Side-chain substitutions in a nanobody designed against a PhnB-like domain-containing protein

The target is a PhnB-like domain-containing protein.

Target sequence: MSSKVQPYLFFDGRAEEAAEFYKTALGAQVGAMLRYRDGPKDAGPGCGPAVINQDKIMHMALQIGDAVIMGSDGEAKGKTEFKGFGLSLNVANAAECDKTMEKLAEGGQINMPPSQTFFSERFGMVTDKFGVMWMVIAGPKE

Starting nanobody, numbered sequentially along the chain: QVQLQESGGGLVQAGGSLRLSCAASGNTSDGNNMGWYRQAPGKEREFVAAIYGDGSTNYADSVKGRFTISRDNAKNTVYLQMNSLKPEDTAVYYCASLDSPYWGQGTQVTVSS

Co-folded model of the target and the binder:
């Protein structure tokens, strides 16, 4: 089976900033960044140069743990709207959970401080400075 | 995941030519959209050329007319033909999958004046 589901996030002009943030906060491996000026010339209606900042990111991919997360700046005409989902990140232990939560919280908001729960040794929820909600989990045993 | 290996770099006189290759292996379904990037000492990695799944291409203005990207799907290999080389083209050249976060190891191109 070769089918995969991969998150695609629209960062409304902040994609390059987000890639650097996730590199430092999560150890993300950052792939190529394809800017609109470097993409296919015939991208369809509403994608012409006058509508899209040519220096912004048309497509990027990041490796975080075992997952690939993709993103772009899109043509969003407002701030990002990351609602109704979250990204769950398993980490090795409680200390890594606390450290990762602290890093993701920079410029963002902790929604649930890390603590032990019935399903985990350590669990926290944080909305990062781009509005992406993360759940960081250490344990339980397999 | 796809694995990428660049080759064909070296030392060349200004005005000369080199042909870079990028062999893809592993899960090659992620290799439909491929690009070349380069990084000169002390500078940020920059776009050079891309070839997309539909066969269309794009080039940075600085190389347009001198460089040609192509692909041999039977060999899972992408090429960058570099003609009329200039000292400003000196850099490490990286192959990349545009659909995933994978880079090659890079190959050095040095153009002497």
């Amino acid at each position: 089976m070769s089918s995969k589901v991969q998150p695609y996030l629209f960062f409304d002009g902040r994609a390059e900033e987000a890639a650097e943030f996730y590199k430092t906060a999560l150890g993300a491996q950052v792939g190529a960044m394809l800017r609109y000026r470097d993409g296919p010339k015939d991208a369809g209606p509403g994608c012409g140069p006058a509508v899209i900042n040519q220096d912004k990111i048309m497509h990027m991919a990041l490796q975080i743990g075992d997952a690939v997360i993709m993103g772009s700046d899109g043509e969003a005409k407002g701030k990002t709207e990351f609602k109704g989902f979250g990204l769950s990140l398993n980490v090795a232990n409680a200390a890594e959970c606390d450290k990762t939560m602290e890093k993701l919280a920079e410029g963002g908001q902790i929604n649930m401080p890390p603590s032990q729960t019935f399903f985990s040794e350590r669990f926290g929820m944080v909305t990062d400075k781009f509005g992406v909600m993360w759940m960081v989990i250490a344990g339980p045993k397999e | 995941q796809v694995q990428l290996q660049e080759s064909g770099g070296g030392l060349v006189q200004a005005g000369g030519s080199l042909r870079l290759s990028c062999a893809a292996s592993g899960n090659t379904s992620d290799g439909n959209n491929m690009g070349w990037y380069r990084q000169a000492p002390g500078k940020e990695r920059e776009f050079v050329a891309a070839i997309y799944g539909d066969g269309s291409t794009n080039y940075a203005d600085s190389v347009k007319g001198r460089f040609t990207i192509s692909r041999d799907n039977a060999k899972n290999t992408v090429y960058l033909q570099m003609n009329s080389l200039k000292p400003e083209d000196t850099a490490v050249y990286y192959c990349a999958s545009l659909d995933s976060p994978y880079w090659g190891q890079g190959t050095q191109v040095t153009v002497s004046s």

All structures and effects of substitution described here come from computational prediction, and none has been measured.

1. The first mutant places tyrosine at Asn58, in the nanobody's CDR2, and its predicted affinity is lower than that of the starting design, which serves as the reference. Asn58 hydrogen-bonds to the backbone of target Asp38 and Gly39 and lies against Asp38 and Lys41. The mutant cannot be positioned reliably on the target. An aromatic ring is probably too bulky for a site so close to the target's main chain.

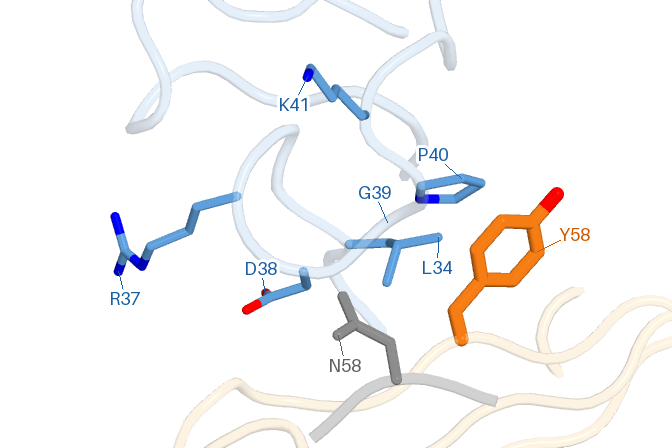
Tyrosine in place of Asn58 near target Leu34 and Arg37 to Lys41, with the old side chain gray, the new one orange and target residues blue. Only one of the repeated predictions is pictured each time, with dashes for its possible hydrogen bonds; the description keeps to bonds found in a majority of the models.

2. With isoleucine in place of Tyr52, also in CDR2, predicted affinity decreases. The tyrosine forms a hydrogen bond to the backbone of target Asp38 and rests on Pro40, whereas the mutant has no dependable binding mode. Isoleucine offers neither a hydroxyl nor a flat face to set against proline, and either loss could matter.

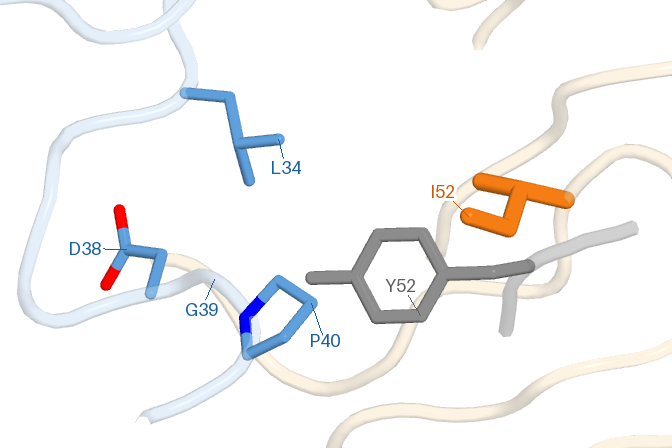
Isoleucine in place of Tyr52, with target Leu34, Asp38, Gly39 and Pro40.

3. Arginine in place of Leu98, in CDR3, scores below the reference. Leu98 makes a hydrogen bond to target His59 through its backbone. Arginine could in principle keep that bond, yet the modelled complex becomes uncertain. A likely difficulty is the positive charge brought close to the nonpolar target residues Ala32 and Leu34.

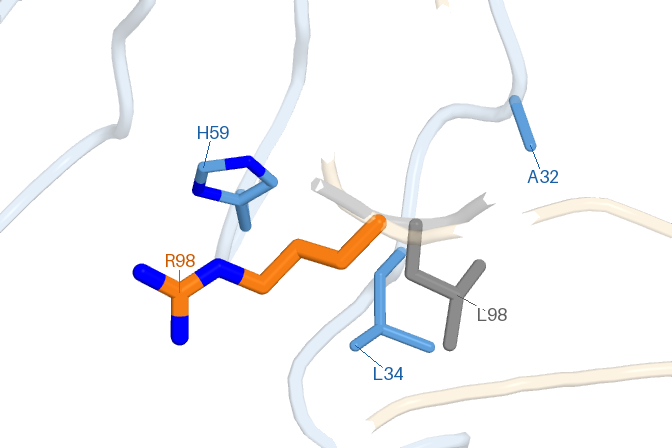
Arginine in place of Leu98, with target Ala32, Leu34 and His59.

4. Predicted affinity is lower when methionine replaces Pro101 in CDR3. The compact proline ring sits against target Ala61, Leu62, Gln63 and Val68, all in β-strands. No trustworthy arrangement emerges for the mutant, which suggests that this surface leaves too little room for a long side chain.

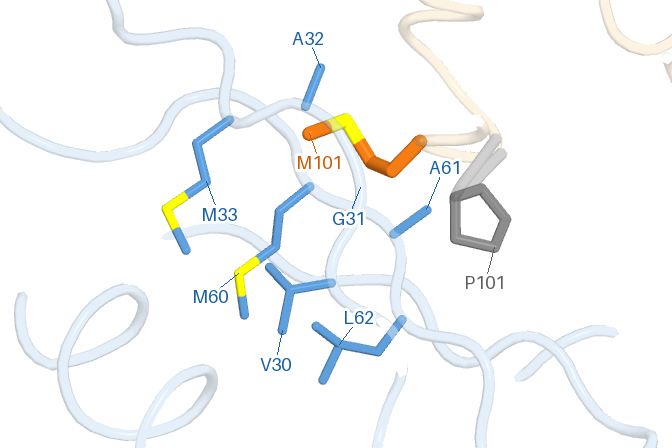
Methionine in place of Pro101, overlaid on the reference pose, with target Val30 to Met33 and Met60 to Leu62.

5. Serine in place of Asn58 increases predicted affinity. Ser58 keeps the hydrogen bond to the backbone of target Asp38 and lies against Gly39, giving up the bond to Gly39 and the packing on Asp38 and Lys41. These losses do not themselves explain the gain. Taken with the tyrosine result, however, it suggests that a short polar side chain fits this part of the target best. This mutant becomes the reference.

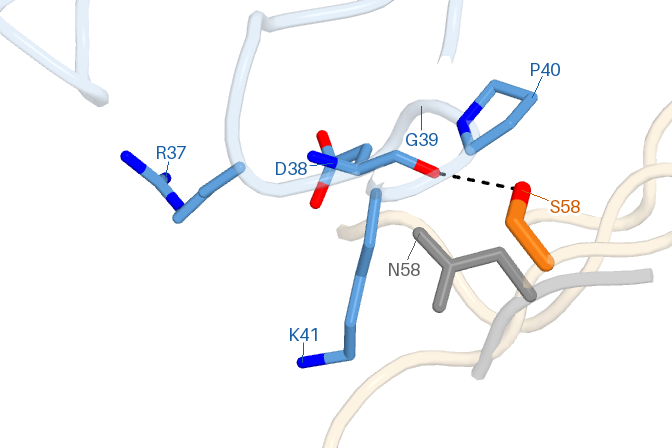
Serine in place of Asn58, with target Arg37 to Lys41.

6. Valine in place of Ser29, in CDR1, leaves predicted affinity about the same. The serine only grazes target Met1, and the valine has no persistent partner, as befits a position at the edge of the interface. Elsewhere, nanobody Pro101 loses its contact with target Val68 at no evident cost. Ser29 is retained.

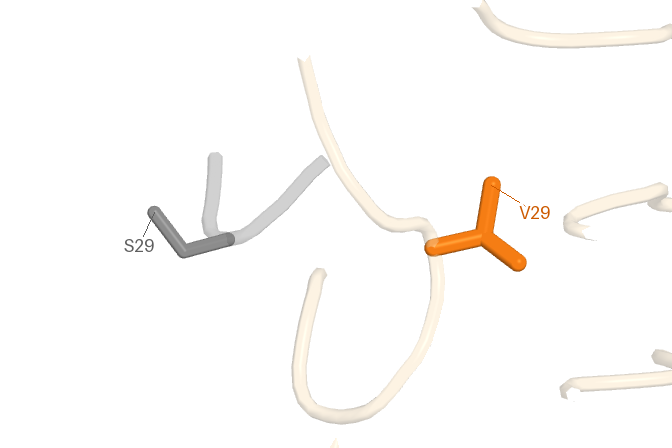
Valine in place of Ser29, with the reference overlaid on the mutant's pose and no target residue near enough to be drawn.

7. The mutant with valine in place of Leu98 scores below the reference. The backbone hydrogen bond to target His59 needs no particular side chain, but the mutant nonetheless lacks a well-defined position on the target. Nonpolar character alone is apparently insufficient here. Valine is shorter than leucine and branches next to the backbone, so it may cover less of the target or disturb the shape of CDR3.

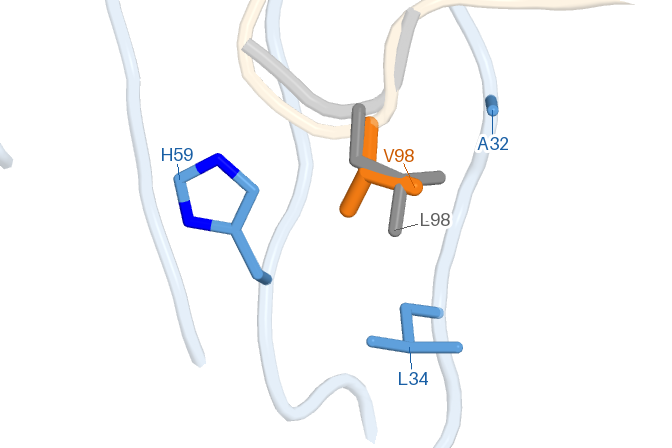
Valine in place of Leu98, with target Ala32, Leu34 and His59.

8. Predicted affinity is essentially unchanged with glutamate in place of Asp30, in CDR1. Both acids form a salt bridge with target Lys4, whose flexible side chain can presumably accommodate the extra methylene group. The reference keeps aspartate.

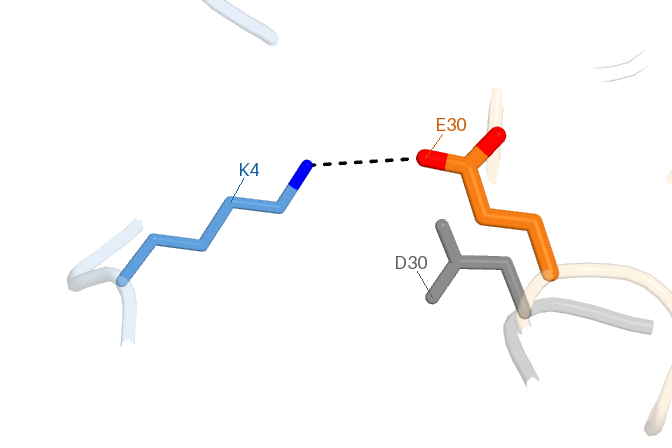
Glutamate in place of Asp30, with target Lys4.

9. Arginine in place of Ser100, in CDR3, scores level with the reference. The serine makes only marginal contact with target Ala61. The arginine brings its positive charge near that of target Lys4, and nanobody Tyr102 loses a hydrogen bond to target Gln63. Both changes look unfavorable, and the contacts do not show why they are tolerated. The substitution is not carried forward.

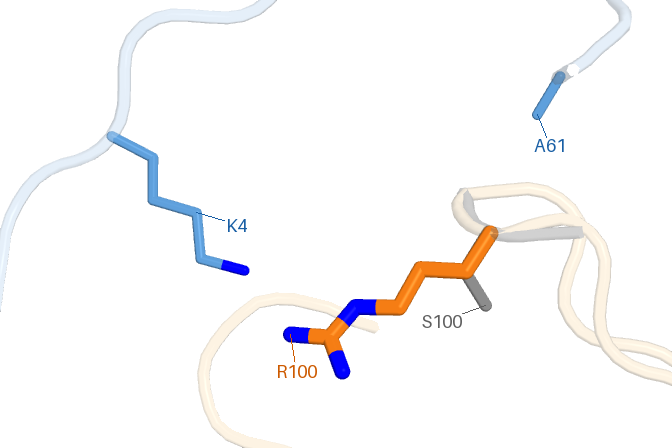
Arginine in place of Ser100, with target Lys4 and Ala61.

10. When asparagine replaces Asp99 in CDR3, predicted affinity hardly moves. The aspartate brushes target His59, Ala61, Val68 and Met70, and the asparagine brushes the same residues except His59. Removing the charge while preserving the shape thus appears to matter little in such a loosely engaged position. Asp99 stays.

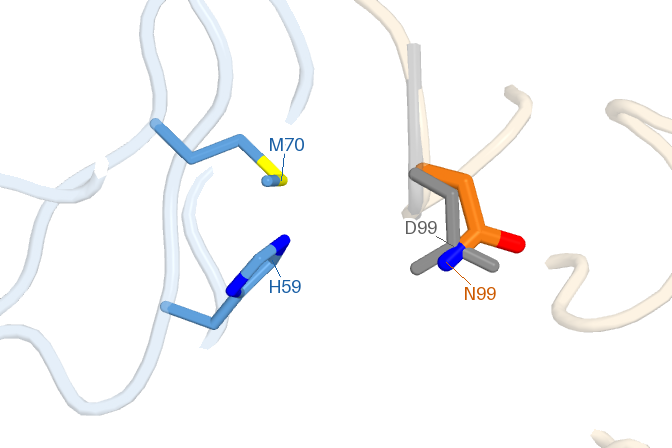
Asparagine in place of Asp99, with target His59 and Met70.

11. Serine in place of Pro101 produces no appreciable change in predicted affinity. Like proline, it lies against target Leu62 and Gln63, but it trades the packing on Ala61 and Val68 for contact with Gln29, including a hydrogen bond from its own backbone. Serine has the backbone NH that proline lacks, and the new bond may offset the lost nonpolar contact. The ring is therefore dispensable, although the reference retains it.

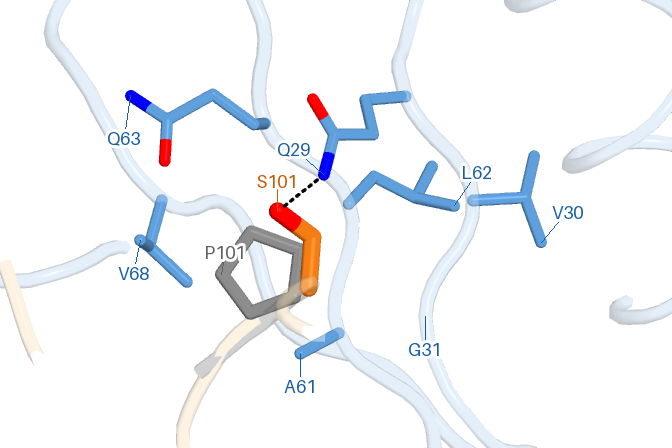
Serine in place of Pro101, with target Gln29 to Gly31, Ala61 to Gln63 and Val68.

12. Predicted affinity is higher with tyrosine in place of Leu98. The backbone hydrogen bond to target His59 persists, and the ring now packs against target Ala32 and Leu34. Meanwhile, in the nanobody framework, Tyr37 loses its hydrogen bond to the backbone of target Met33, and Phe47 its contact with Leu34. The new packing seems to outweigh these losses. A broad, uncharged ring plausibly covers this nonpolar patch better than leucine, the smaller valine or the charged arginine. Tyr98 joins Ser58 in the reference.

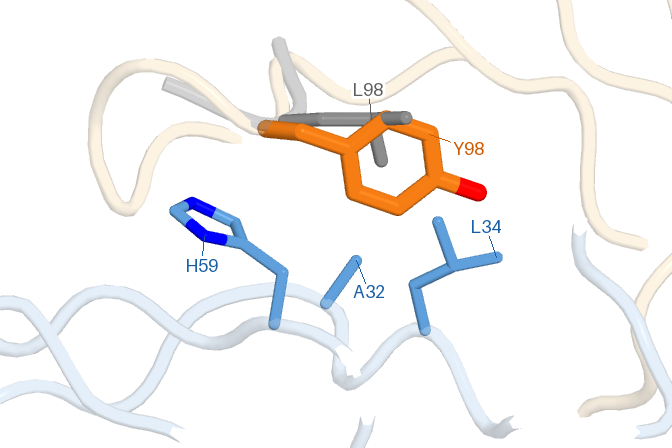
Tyrosine in place of Leu98, with target Ala32, Leu34 and His59.

13. This mutant combines methionine in place of Tyr52, phenylalanine in place of Tyr59 and phenylalanine in place of Pro101, and its predicted affinity is far lower. In the reference, Tyr52 lies against target Leu34 and Pro40, Tyr59 in CDR2 has no consistent target contact, and Pro101 rests on Ala61, Leu62, Gln63 and Val68. The mutant yields no credible complex, and the effects of its substitutions cannot be separated. Loss of the ring at 52 and added bulk at 101 are both suspects, given the earlier isoleucine and methionine mutants. None of these substitutions is kept.

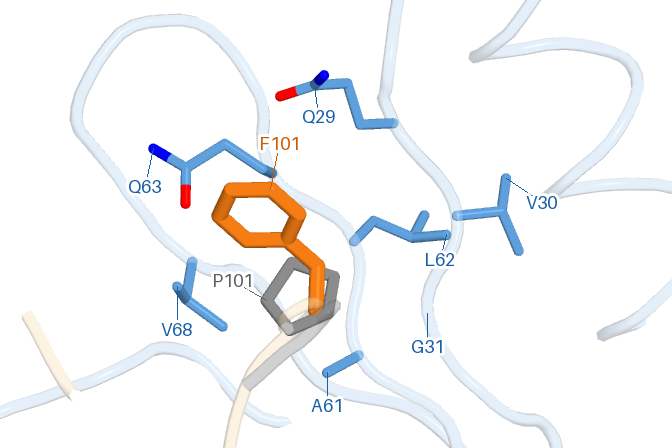
Phenylalanine in place of Pro101, with target Gln29 to Gly31, Ala61 to Gln63 and Val68.

14. Alanine in place of Pro101 scores above the reference and is adopted. It gives up contact with target Ala61 and Val68, lies against Gln29, Leu62 and Gln63, and hydrogen-bonds to Gln29 through its backbone. Nanobody Tyr37 also regains its bond to the backbone of target Met33, and Tyr102 comes to rest against target Gln29. A small residue with a free backbone NH may let CDR3 settle more closely. Serine makes the same contacts at this position without a gain, so either a methyl group suits the site better or the presence of Tyr98 makes the difference.

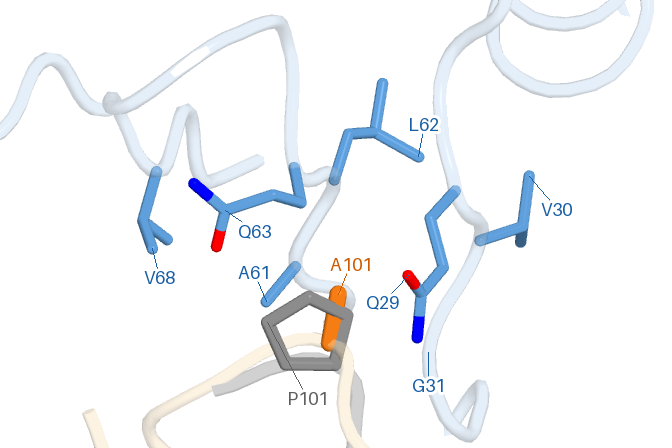
Alanine in place of Pro101, with target Gln29 to Gly31, Ala61 to Gln63 and Val68.

15. With aspartate in place of Ser56, threonine in place of Ser100 and alanine in place of Tyr102, predicted affinity increases. In CDR2, Asp56 just reaches target Pro40, where the serine had no stable contact. In CDR3, Thr100 grazes target Ala61 and Val68 instead of Gly31 and Ala61, while Ala102 keeps only a trace of the tyrosine's packing on Gln29. The salt bridge between nanobody Asp30 and target Lys4, which had lapsed in the reference, returns and may contribute. The light contacts of the new residues explain little, and no single substitution can be credited. All are carried forward.

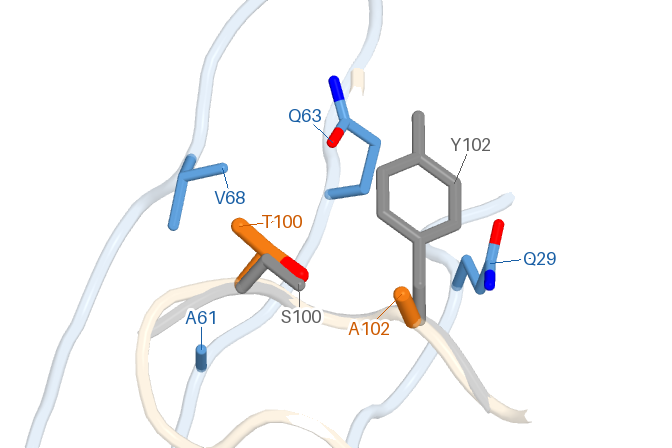
Threonine in place of Ser100 and alanine in place of Tyr102, with target Gln29, Ala61, Gln63 and Val68.

Mutant 15 is the best design overall, differing from the start by Asp56, Ser58, Tyr98, Thr100, Ala101 and Ala102. Its predicted affinity is far higher than that of the starting nanobody, and its interface is modelled with confidence.

Final nanobody sequence: QVQLQESGGGLVQAGGSLRLSCAASGNTSDGNNMGWYRQAPGKEREFVAAIYGDGDTSYADSVKGRFTISRDNAKNTVYLQMNSLKPEDTAVYYCASYDTAAWGQGTQVTVSS

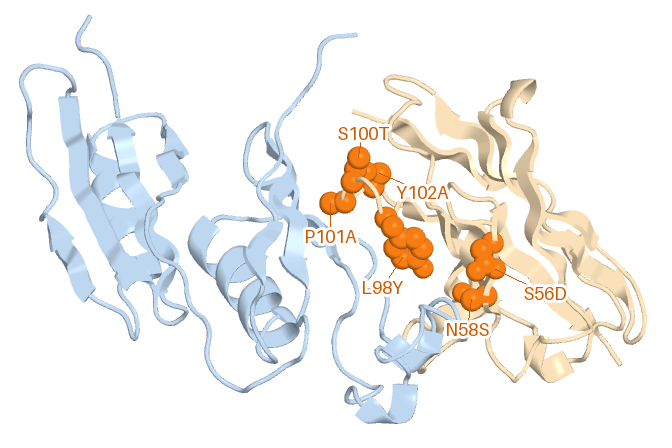
The final complex, with the target pale blue, the nanobody pale orange and the side chains that differ from the start as orange spheres.

The predictions favor a binder that covers the target's Gln29 to Leu34 segment with aromatic side chains while hydrogen-bonding to its exposed backbone. In the nanobody framework, Trp103 bonds to the backbone of target Val30 and packs on Gly31 and Ala32, Tyr37 packs on Ala32 and bonds to the backbone of Met33, and Phe47 rests on Asp38 further along the chain. These residues were never varied, so their importance is inferred from contacts alone.

In the nanobody loops, the preferred residues are tyrosine at 98 over target Ala32 and Leu34, with a backbone bond to His59, and tyrosine at 52 against Leu34 and Pro40. Small residues are favored elsewhere: serine at 58 to bond with the backbone of target Asp38, and alanine at 101 beside Gln29, Leu62 and Gln63. Either acid at 30 can pair with target Lys4, while positions 29, 99 and 100 tolerate the substitutions tested. The predictions argue against bulky side chains at 58 and 101, arginine or valine at 98, and an aliphatic residue in place of the ring at 52.